# Designing a minibinder for Exosporium protein C

An asparagine offers its polar side chain beside a largely hydrophobic strand of Exosporium protein C, our target from an unclassified Bacillus. A 79-residue minibinder is modelled against this site. Every structure and outcome here comes from computer prediction, not measurement.

Target: MTRLLDARTSQNASFANSINVPLENEPVLIGVVGLNIYEATGPVTAQFSGTLSLEFRDVGVGEDVGVTIRVVRGVDLVADPTVYSATETYTLSNAGDITQAVVTFEGSDYNVVADDLLIYTVYVNNARLTGFMPFRIGPESFNAEVYDNS

Starting binder: HKRYFILDAIVARKGTKFIVIIVIKKLSGTKSKSKLYIYEADDEDEADEILEEAEEEFEEFVEEDGDDDDDIEINIDIR

In silico complex, binder last:
């Protein structure tokens, strides 16, 4: 029987234009959740979701911009397993226009190996090595929930 | 010149100990910053001491970042 063990949220911002920071090429941690799995008696599965919003400023015609999103089971992007990775790209068709995009992601984690505490972190970075940087403007959040499938 | 900071902390039991995760975020200015710290505590009292120290470090981080005259938003979320 499947039952919810824990659900947690990590929220940076609720509204558009409530934050303003560039999305750089180096991955940056934007969220962390810790889920209690003390009472699990069967297989543990997790589901996670999140959102971030980007603004593209002064981007030239035909320029490509994008975001890479990685969710890690654990706290370290290098040493801990990545359980979700995605890249979304945009090609802007008109010079100088500001365009905003809401980027959402959603994924699952199966066959979790963890004792008592399950941690997920999410990292984001500009998907393009050159060119213009998007800006993170809000909303921005990361959520997770974990189930016992006994 | 709005300055936006978050202290995000998790205190969770793991076995016979506690894990304290501290994330300090700056979501304004010309560069985003995130710092993550992980501590192990033998009991709840030690975890509370770690949280108090983290809040003090966060206040120093905010003070060192910029001008007092700028608008500022601070969020502290201890879970």
């Amino acid at each position: 029987m499947t039952r919810l063990l824990d659900a947690r949220t990590s929220q940076n911002a609720s509204f558009a234009n409530s934050i303003n920071v560039p999305l750089e090429n180096e991955p940056v941690l934007i969220g962390v959740v810790g889920l209690n799995i003390y009472e699990a008696t069967g297989p543990v599965t997790a589901q996670f979701s999140g959102t971030l919003s980007l603004e593209f400023r002064d981007v030239g015609v035909g320029e490509d911009v994008g975001v890479t999103i990685r969710v890690v089971r654990g706290v370290d992007l290098v040493a801990d397993p990545t359980v979700y990775s995605a890249t979304e790209t945009y090609t802007l068709s008109n010079a100088g226009d500001i365009t905003q995009a809401v980027v959402t992601f959603e994924g699952s984690d199966y066959n979790v190996v963890a004792d008592d505490l399950l941690i997920y972190t999410v990292y984001v970075n500009n998907a393009r090595l050159t060119g213009f940087m998007p800006f993170r403007i809000g909303p921005e959040s990361f959520n997770a929930e974990v189930y016992d499938n006994s | 010149h709005k300055r936006y900071f978050i202290l995000d902390a998790i205190v969770a039991r793991k076995g016979t100990k506690f894990i304290v995760i501290i994330v300090i975020k700056k979501l304004s200015g010309t560069k985003s910053k995130s710092k993550l710290y992980i501590y192990e505590a033998d009991d709840e009292d030690e975890a509370d001491e770690i949280l108090e120290e983290a809040e003090e470090e966060f206040e120093e981080f905010v003070e060192e970042d910029g001008d007092d005259d700028d608008d500022i938003e601070i969020n502290i979320d201890i879970r």

All edits are to the binder. Each mutant is made from the best design so far and replaces it only if predicted to be better.

## Mutant 1

Problem: Do asparagine 75 to glutamine, isoleucine 78 to arginine and arginine 79 to valine loosen the predicted hold?

Solution: No, it becomes firmer, and all three carry forward. Gln75 and Arg78, on the fourth strand, make new hydrogen bonds to target Gln11 and Arg8. Terminal Val79 trades arginine's hydrogen bonds for packing against target Arg8, Gly34, Leu35 and Asn36. No edit earns the credit alone.

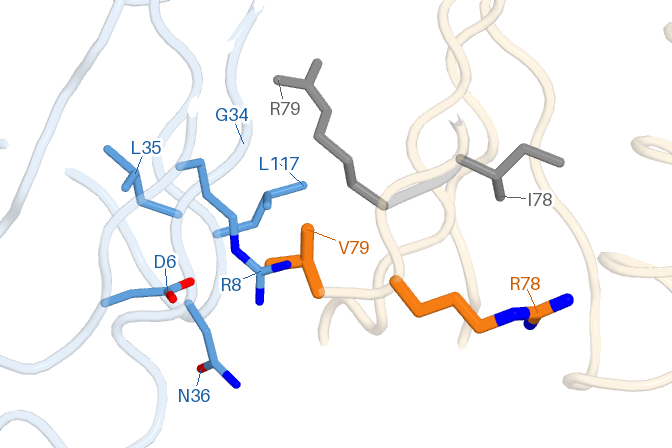
Arginine 79 to valine and isoleucine 78 to arginine near target Arg8 and Asn36, the old binder laid onto the new pose (old side chains gray, new orange, target blue). The close-ups each come from a single predicted structure, whose polar contacts are dashed; the text goes by what most predictions agree on, which may be fewer bonds.

## Mutant 2

Problem: Would tyrosine 4 to asparagine, isoleucine 10 to valine and aspartate 77 to methionine improve predicted binding?

Solution: No, it is a lateral change. Position 4 has no steady contact either way. Val10 keeps target Val32 but loses Val33, which Met77 picks up, perhaps compensating.

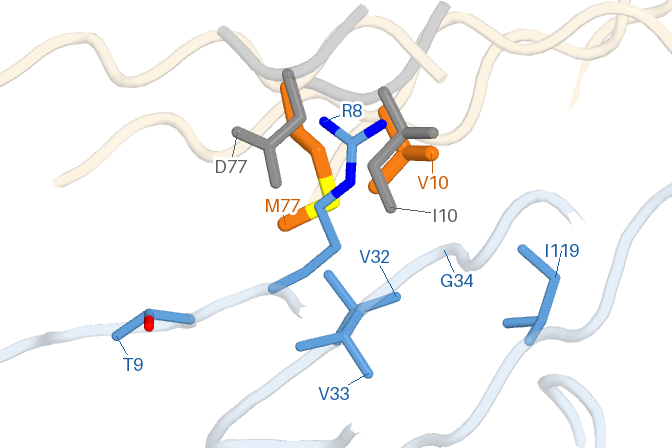
Aspartate 77 to methionine and isoleucine 10 to valine near target Val32 and Val33.

## Mutant 3

Problem: Are lysine 14 to histidine, glycine 15 to lysine and serine 28 to aspartate expected to enhance or reduce affinity?

Solution: Neither. His14 gains a hydrogen bond to target Asp116, loop position 15 keeps its backbone bond there, and position 28 stays peripheral.

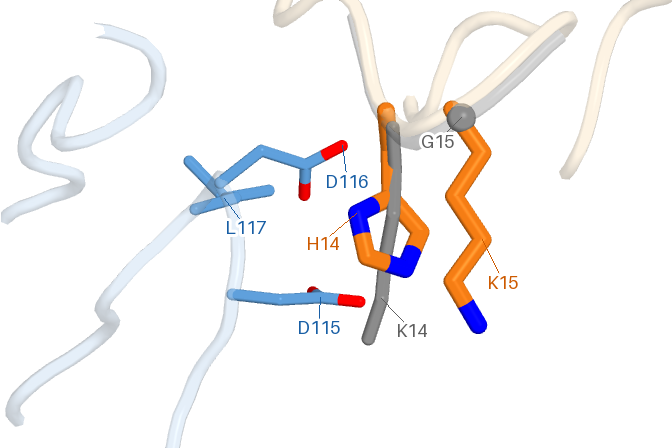
Lysine 14 to histidine and glycine 15 to lysine near target Asp116.

## Mutant 4

Problem: With arginine 13 to lysine, lysine 14 to leucine and serine 32 to alanine, does predicted binding match the best design so far?

Solution: No, it falls far short, with no reliable placement. Alanine lacks the hydroxyl Ser32 offers target Arg136, and leucine removes a positive charge near target Asp115 and Asp116. Either might matter.

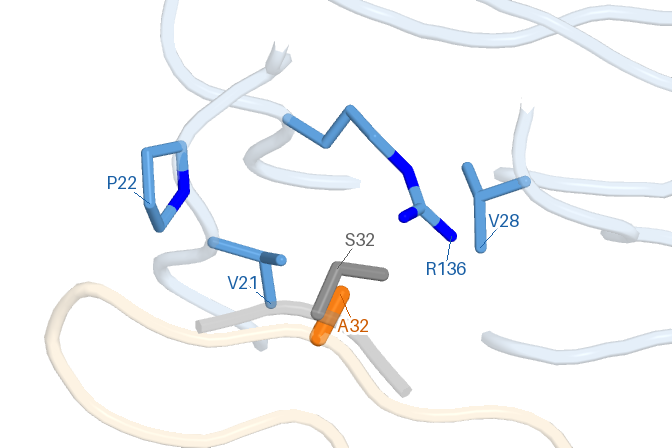
Serine 32 to alanine near target Val21 and Arg136.

## Mutant 5

Problem: Would arginine 3 to lysine, isoleucine 10 to tyrosine, lysine 25 to phenylalanine and arginine 78 to histidine alter predicted binding?

Solution: Yes, it weakens. Phe25 packs against target Leu29 and Ile30 but cannot replace lysine's hydrogen bonds to target Asn12 and Ile30. Bulky Tyr10 leaves target Val32 and Val33 for Arg8 and Gly34. Positions 3 and 78 lose their backbone bonds.

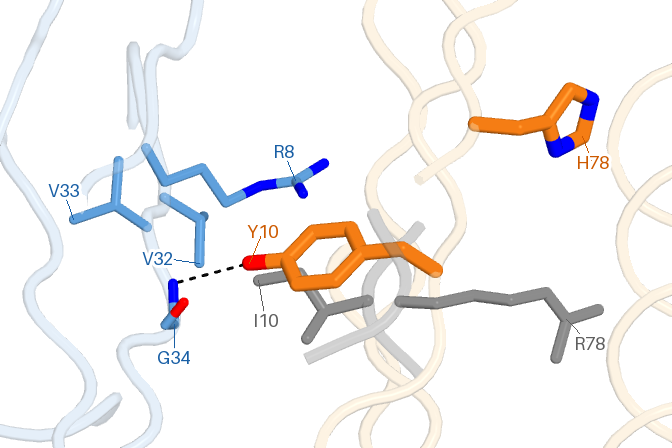
Isoleucine 10 to tyrosine and arginine 78 to histidine near target Arg8 and Val33.

## Mutant 6

Problem: Do isoleucine 6 to methionine, glycine 15 to aspartate and glycine 29 to glutamate reduce the predicted hold?

Solution: Yes, greatly. Met6 still meets target Asn12, but Asp15 sits close to target Asp116, suggesting repulsion where lysine was tolerated. Glu29 only grazes the target, while nearby binder Leu27 loses target Ile19 and Asn20.

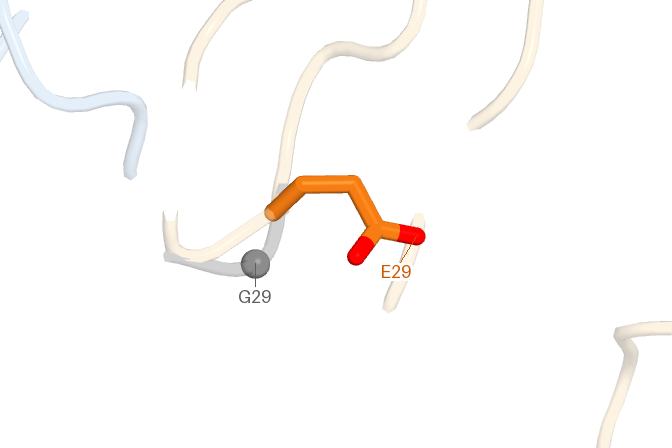
Glycine 29 to glutamate, with no target residue close enough to draw.

## Mutant 7

Problem: Would arginine 13 to glutamine, lysine 14 to methionine, glycine 29 to alanine and arginine 78 to alanine improve predicted binding?

Solution: No, it is a large setback, leaving the binder's position uncertain. Positions 13 and 14 only brush the target, so contacts explain little, though losing their positive charge near its aspartates could contribute.

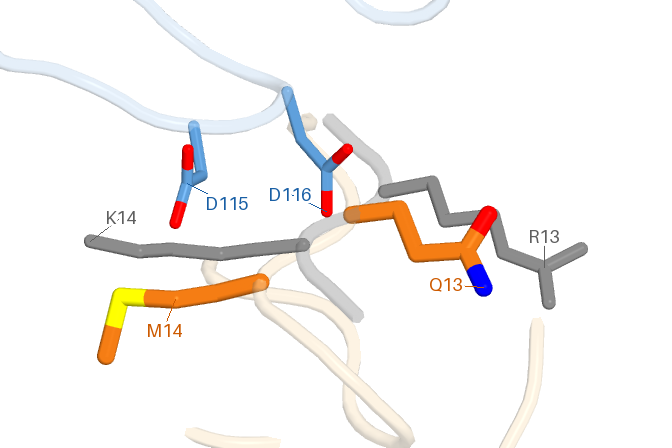
Lysine 14 to methionine and arginine 13 to glutamine near target Asp115 and Asp116, laid onto the earlier design's pose.

## Mutant 8

Problem: Are lysine 2 to histidine, isoleucine 21 to valine, serine 32 to alanine and valine 79 to asparagine expected to enhance or reduce affinity?

Solution: Reduce it. Shorter Val21 hardly reaches target Ile119, Ala32 loses the hydrogen bond to target Arg136, and Asn79 gives up valine's packing. Position 2 stays marginal.

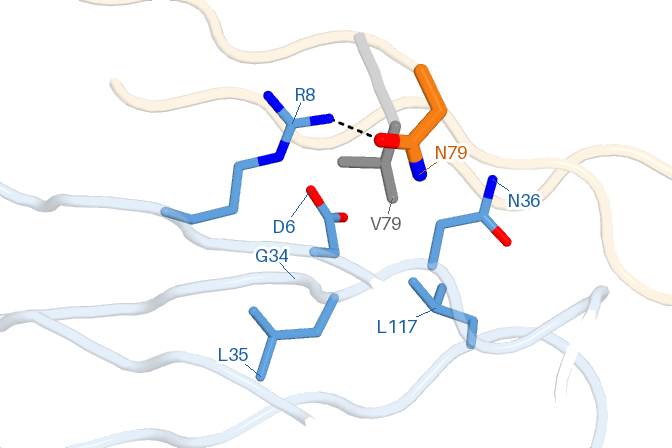
Valine 79 to asparagine near target Arg8, Gly34 and Asn36.

## Mutant 9

Problem: With valine 23 to tryptophan, lysine 25 to glutamate and arginine 78 to aspartate, does predicted binding clear our current bar?

Solution: No, it falls far short. Trp23 touches more of the target, yet binder Ser32 and Ser34 lose their hydrogen bonds, perhaps displaced by its bulk. Glu25 keeps target Asn12 but cannot donate to the Ile30 backbone. Asp78 retains its backbone bond.

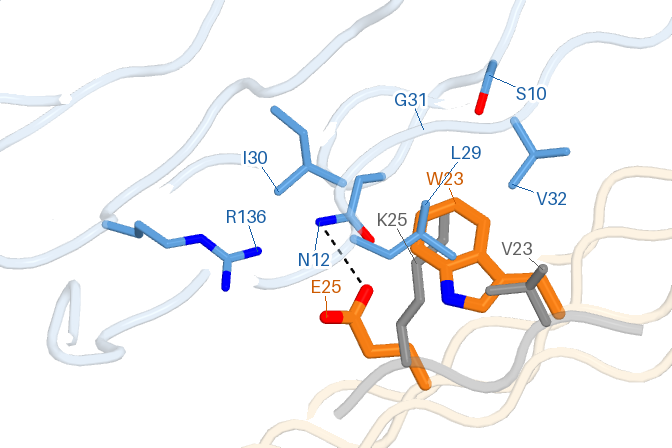
Valine 23 to tryptophan and lysine 25 to glutamate near target Asn12, Leu29 and Ile30.

## Mutant 10

Problem: Would arginine 3 to threonine, lysine 25 to phenylalanine and valine 79 to alanine change predicted binding?

Solution: Yes, it is much weaker, and no dependable complex emerges. Phenylalanine again removes a hydrogen-bond donor from the second strand, and alanine offers less to pack with. Both are plausible causes.

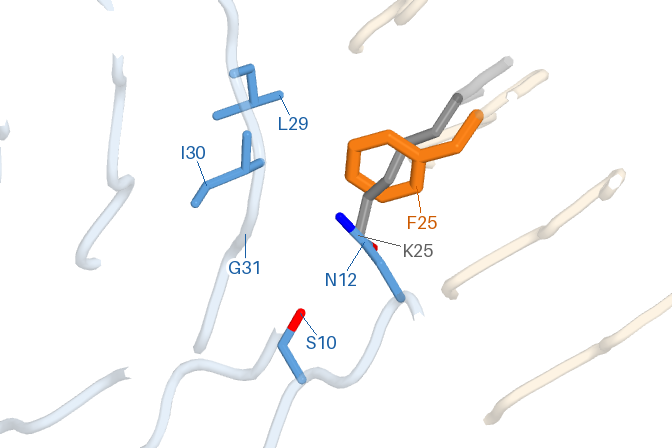
Lysine 25 to phenylalanine near target Asn12 and Ile30.

## Mutant 11

Problem: Do lysine 25 to glutamate, serine 32 to histidine and isoleucine 38 to leucine loosen the predicted hold?

Solution: Yes. His32 preserves the bond to target Arg136, and Leu38 still rests against target Val75. Glu25 again misses the target's Ile30 backbone, making it the likeliest suspect, and binder Val23 loses target Val32.

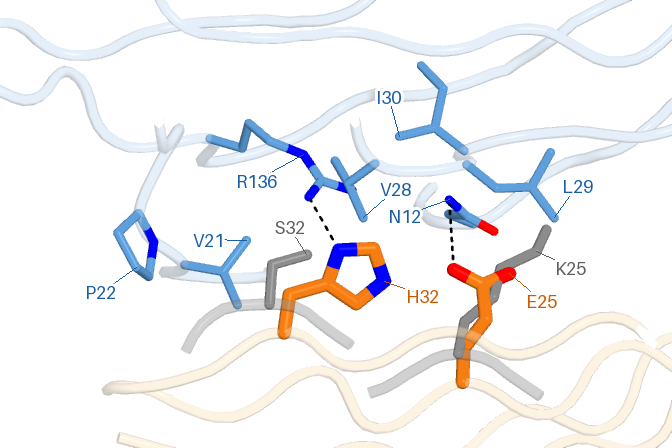
Serine 32 to histidine and lysine 25 to glutamate near target Arg136 and Ile30.

## Mutant 12

Problem: Would isoleucine 10 to valine, alanine 12 to glycine, arginine 13 to lysine and lysine 25 to glutamine improve predicted binding?

Solution: Yes, and all four carry forward. Gln25, whose amide can donate and accept, keeps both of lysine's hydrogen bonds and adds packing against target Ile30. Val10 meets target Val32, Gly34 and Leu117, while Gly12 and Lys13 touch only lightly. Binder Val79 shifts to target Ser10 and Val32. Individual contributions remain unknown.

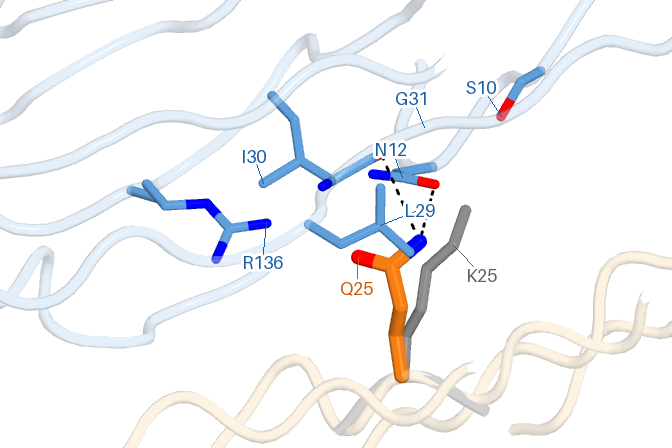
Lysine 25 to glutamine near target Asn12 and Ile30.

## Mutant 13

Problem: Are valine 10 to glutamate, glycine 12 to lysine, serine 28 to leucine and serine 32 to alanine expected to enhance or reduce affinity?

Solution: Reduce it, despite new salt bridges from Glu10 to target Arg8 and Lys12 to target Asp6. Position 10 loses its hydrophobic partners, and Ala32 and Gln25 lose bonds to target Arg136 and Ile30 respectively. These losses may outweigh the charge pairs. Leu28 stays peripheral.

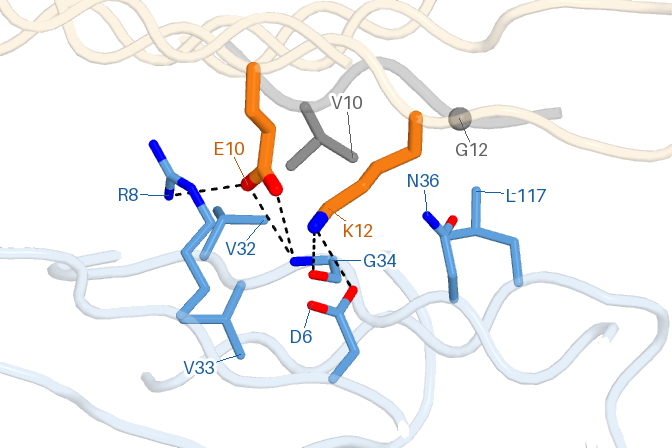
Valine 10 to glutamate and glycine 12 to lysine near target Asp6 and Arg8.

## Mutant 14

Problem: With isoleucine 19 to valine, serine 28 to threonine and serine 34 to valine, does predicted binding match the best design so far?

Solution: No, it falls short. Val19 keeps target Leu117, and Thr28 makes no lasting contact. Val34, on the third strand, lacks serine's hydroxyl for the target's Leu29 backbone and meets Val28 instead. Binder Gln25 also loses target Ile30.

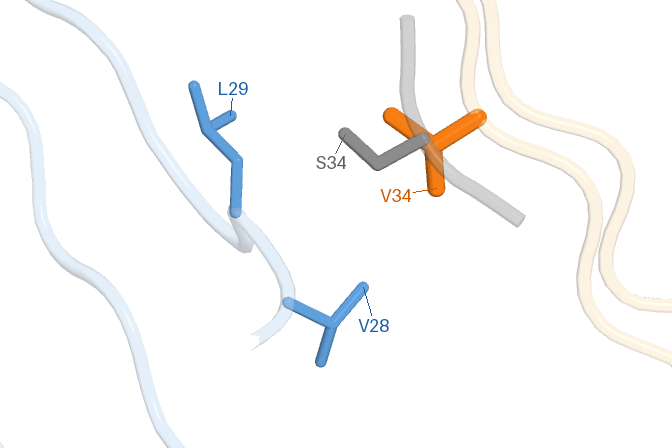
Serine 34 to valine near target Val28 and Leu29.

## Mutant 15

Problem: Would tyrosine 4 to lysine, isoleucine 24 to valine, aspartate 77 to glutamine and valine 79 to asparagine alter predicted binding?

Solution: No, it is essentially unchanged. Lys4 keeps tyrosine's contacts with target Asn12 and Ile19, and position 24 stays uninvolved. Gln77 bonds to target Gln11, and Asn79 to target Ser10, Val32 and Gly34, perhaps offsetting bonds lost by binder Asp8 and Gln25.

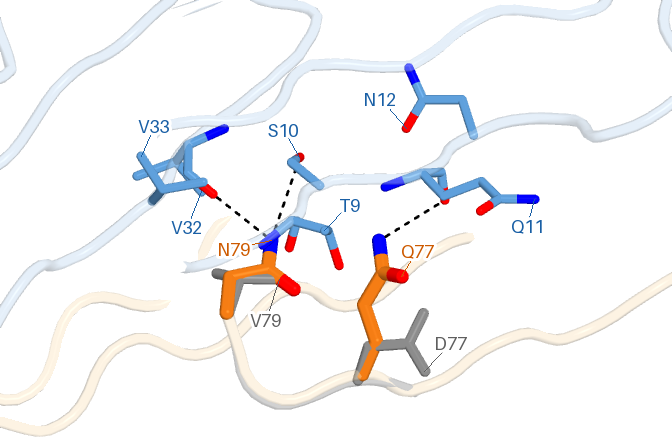
Valine 79 to asparagine and aspartate 77 to glutamine near target Ser10 and Gln11.

## Mutant 16

Problem: Do isoleucine 21 to threonine, leucine 36 to serine and valine 79 to isoleucine reduce the predicted hold?

Solution: Yes, sharply, with no trustworthy binding position. Thr21 and Ser36 replace hydrophobic side chains that covered target Ile119, Leu29 and Val75. That seems a likelier cause than the conservative Ile79.

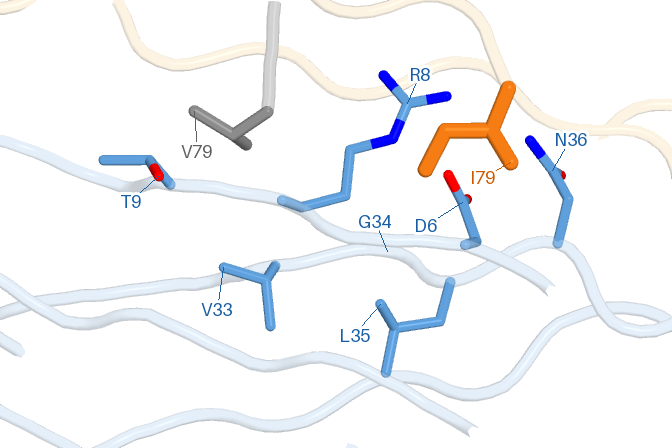
Valine 79 to isoleucine near target Arg8 and Gly34, laid onto the earlier design's pose.

## What the target wants

The best design is mutant 12, which includes mutant 1's edits. It is predicted to bind far better than the start, with a confidently modelled interface.

Final binder: HKRYFILDAVVGKKGTKFIVIIVIQKLSGTKSKSKLYIYEADDEDEADEILEEAEEEFEEFVEEDGDDDDDIEIQIDRV

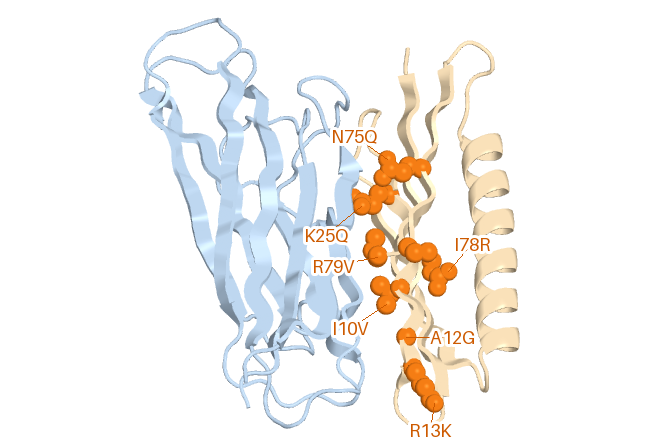
The whole final complex, target pale blue and binder pale orange, with side chains that differ from the start as orange spheres.

Because edits always come in groups, position-by-position advice is inference. The predictions favor medium-sized hydrophobic side chains at binder positions 10, 19, 21, 23, 36 and 38, covering target Leu29, Val32, Val75, Leu117 and Ile119.

Around that patch they favor hydrogen bonds: binder Gln25 to target Asn12 and the Ile30 backbone, Ser34 to the target's Leu29 backbone, and Ser32 to target Arg136. At the binder's terminus, valine is retained, while asparagine appears tolerable when it finds polar partners.

The predictions disfavor aromatic bulk at binder positions 10 and 23, side chains that cannot donate a hydrogen bond at 25, 32 and 34, smaller residues at 21 and 36, and negative charge beside target Asp116.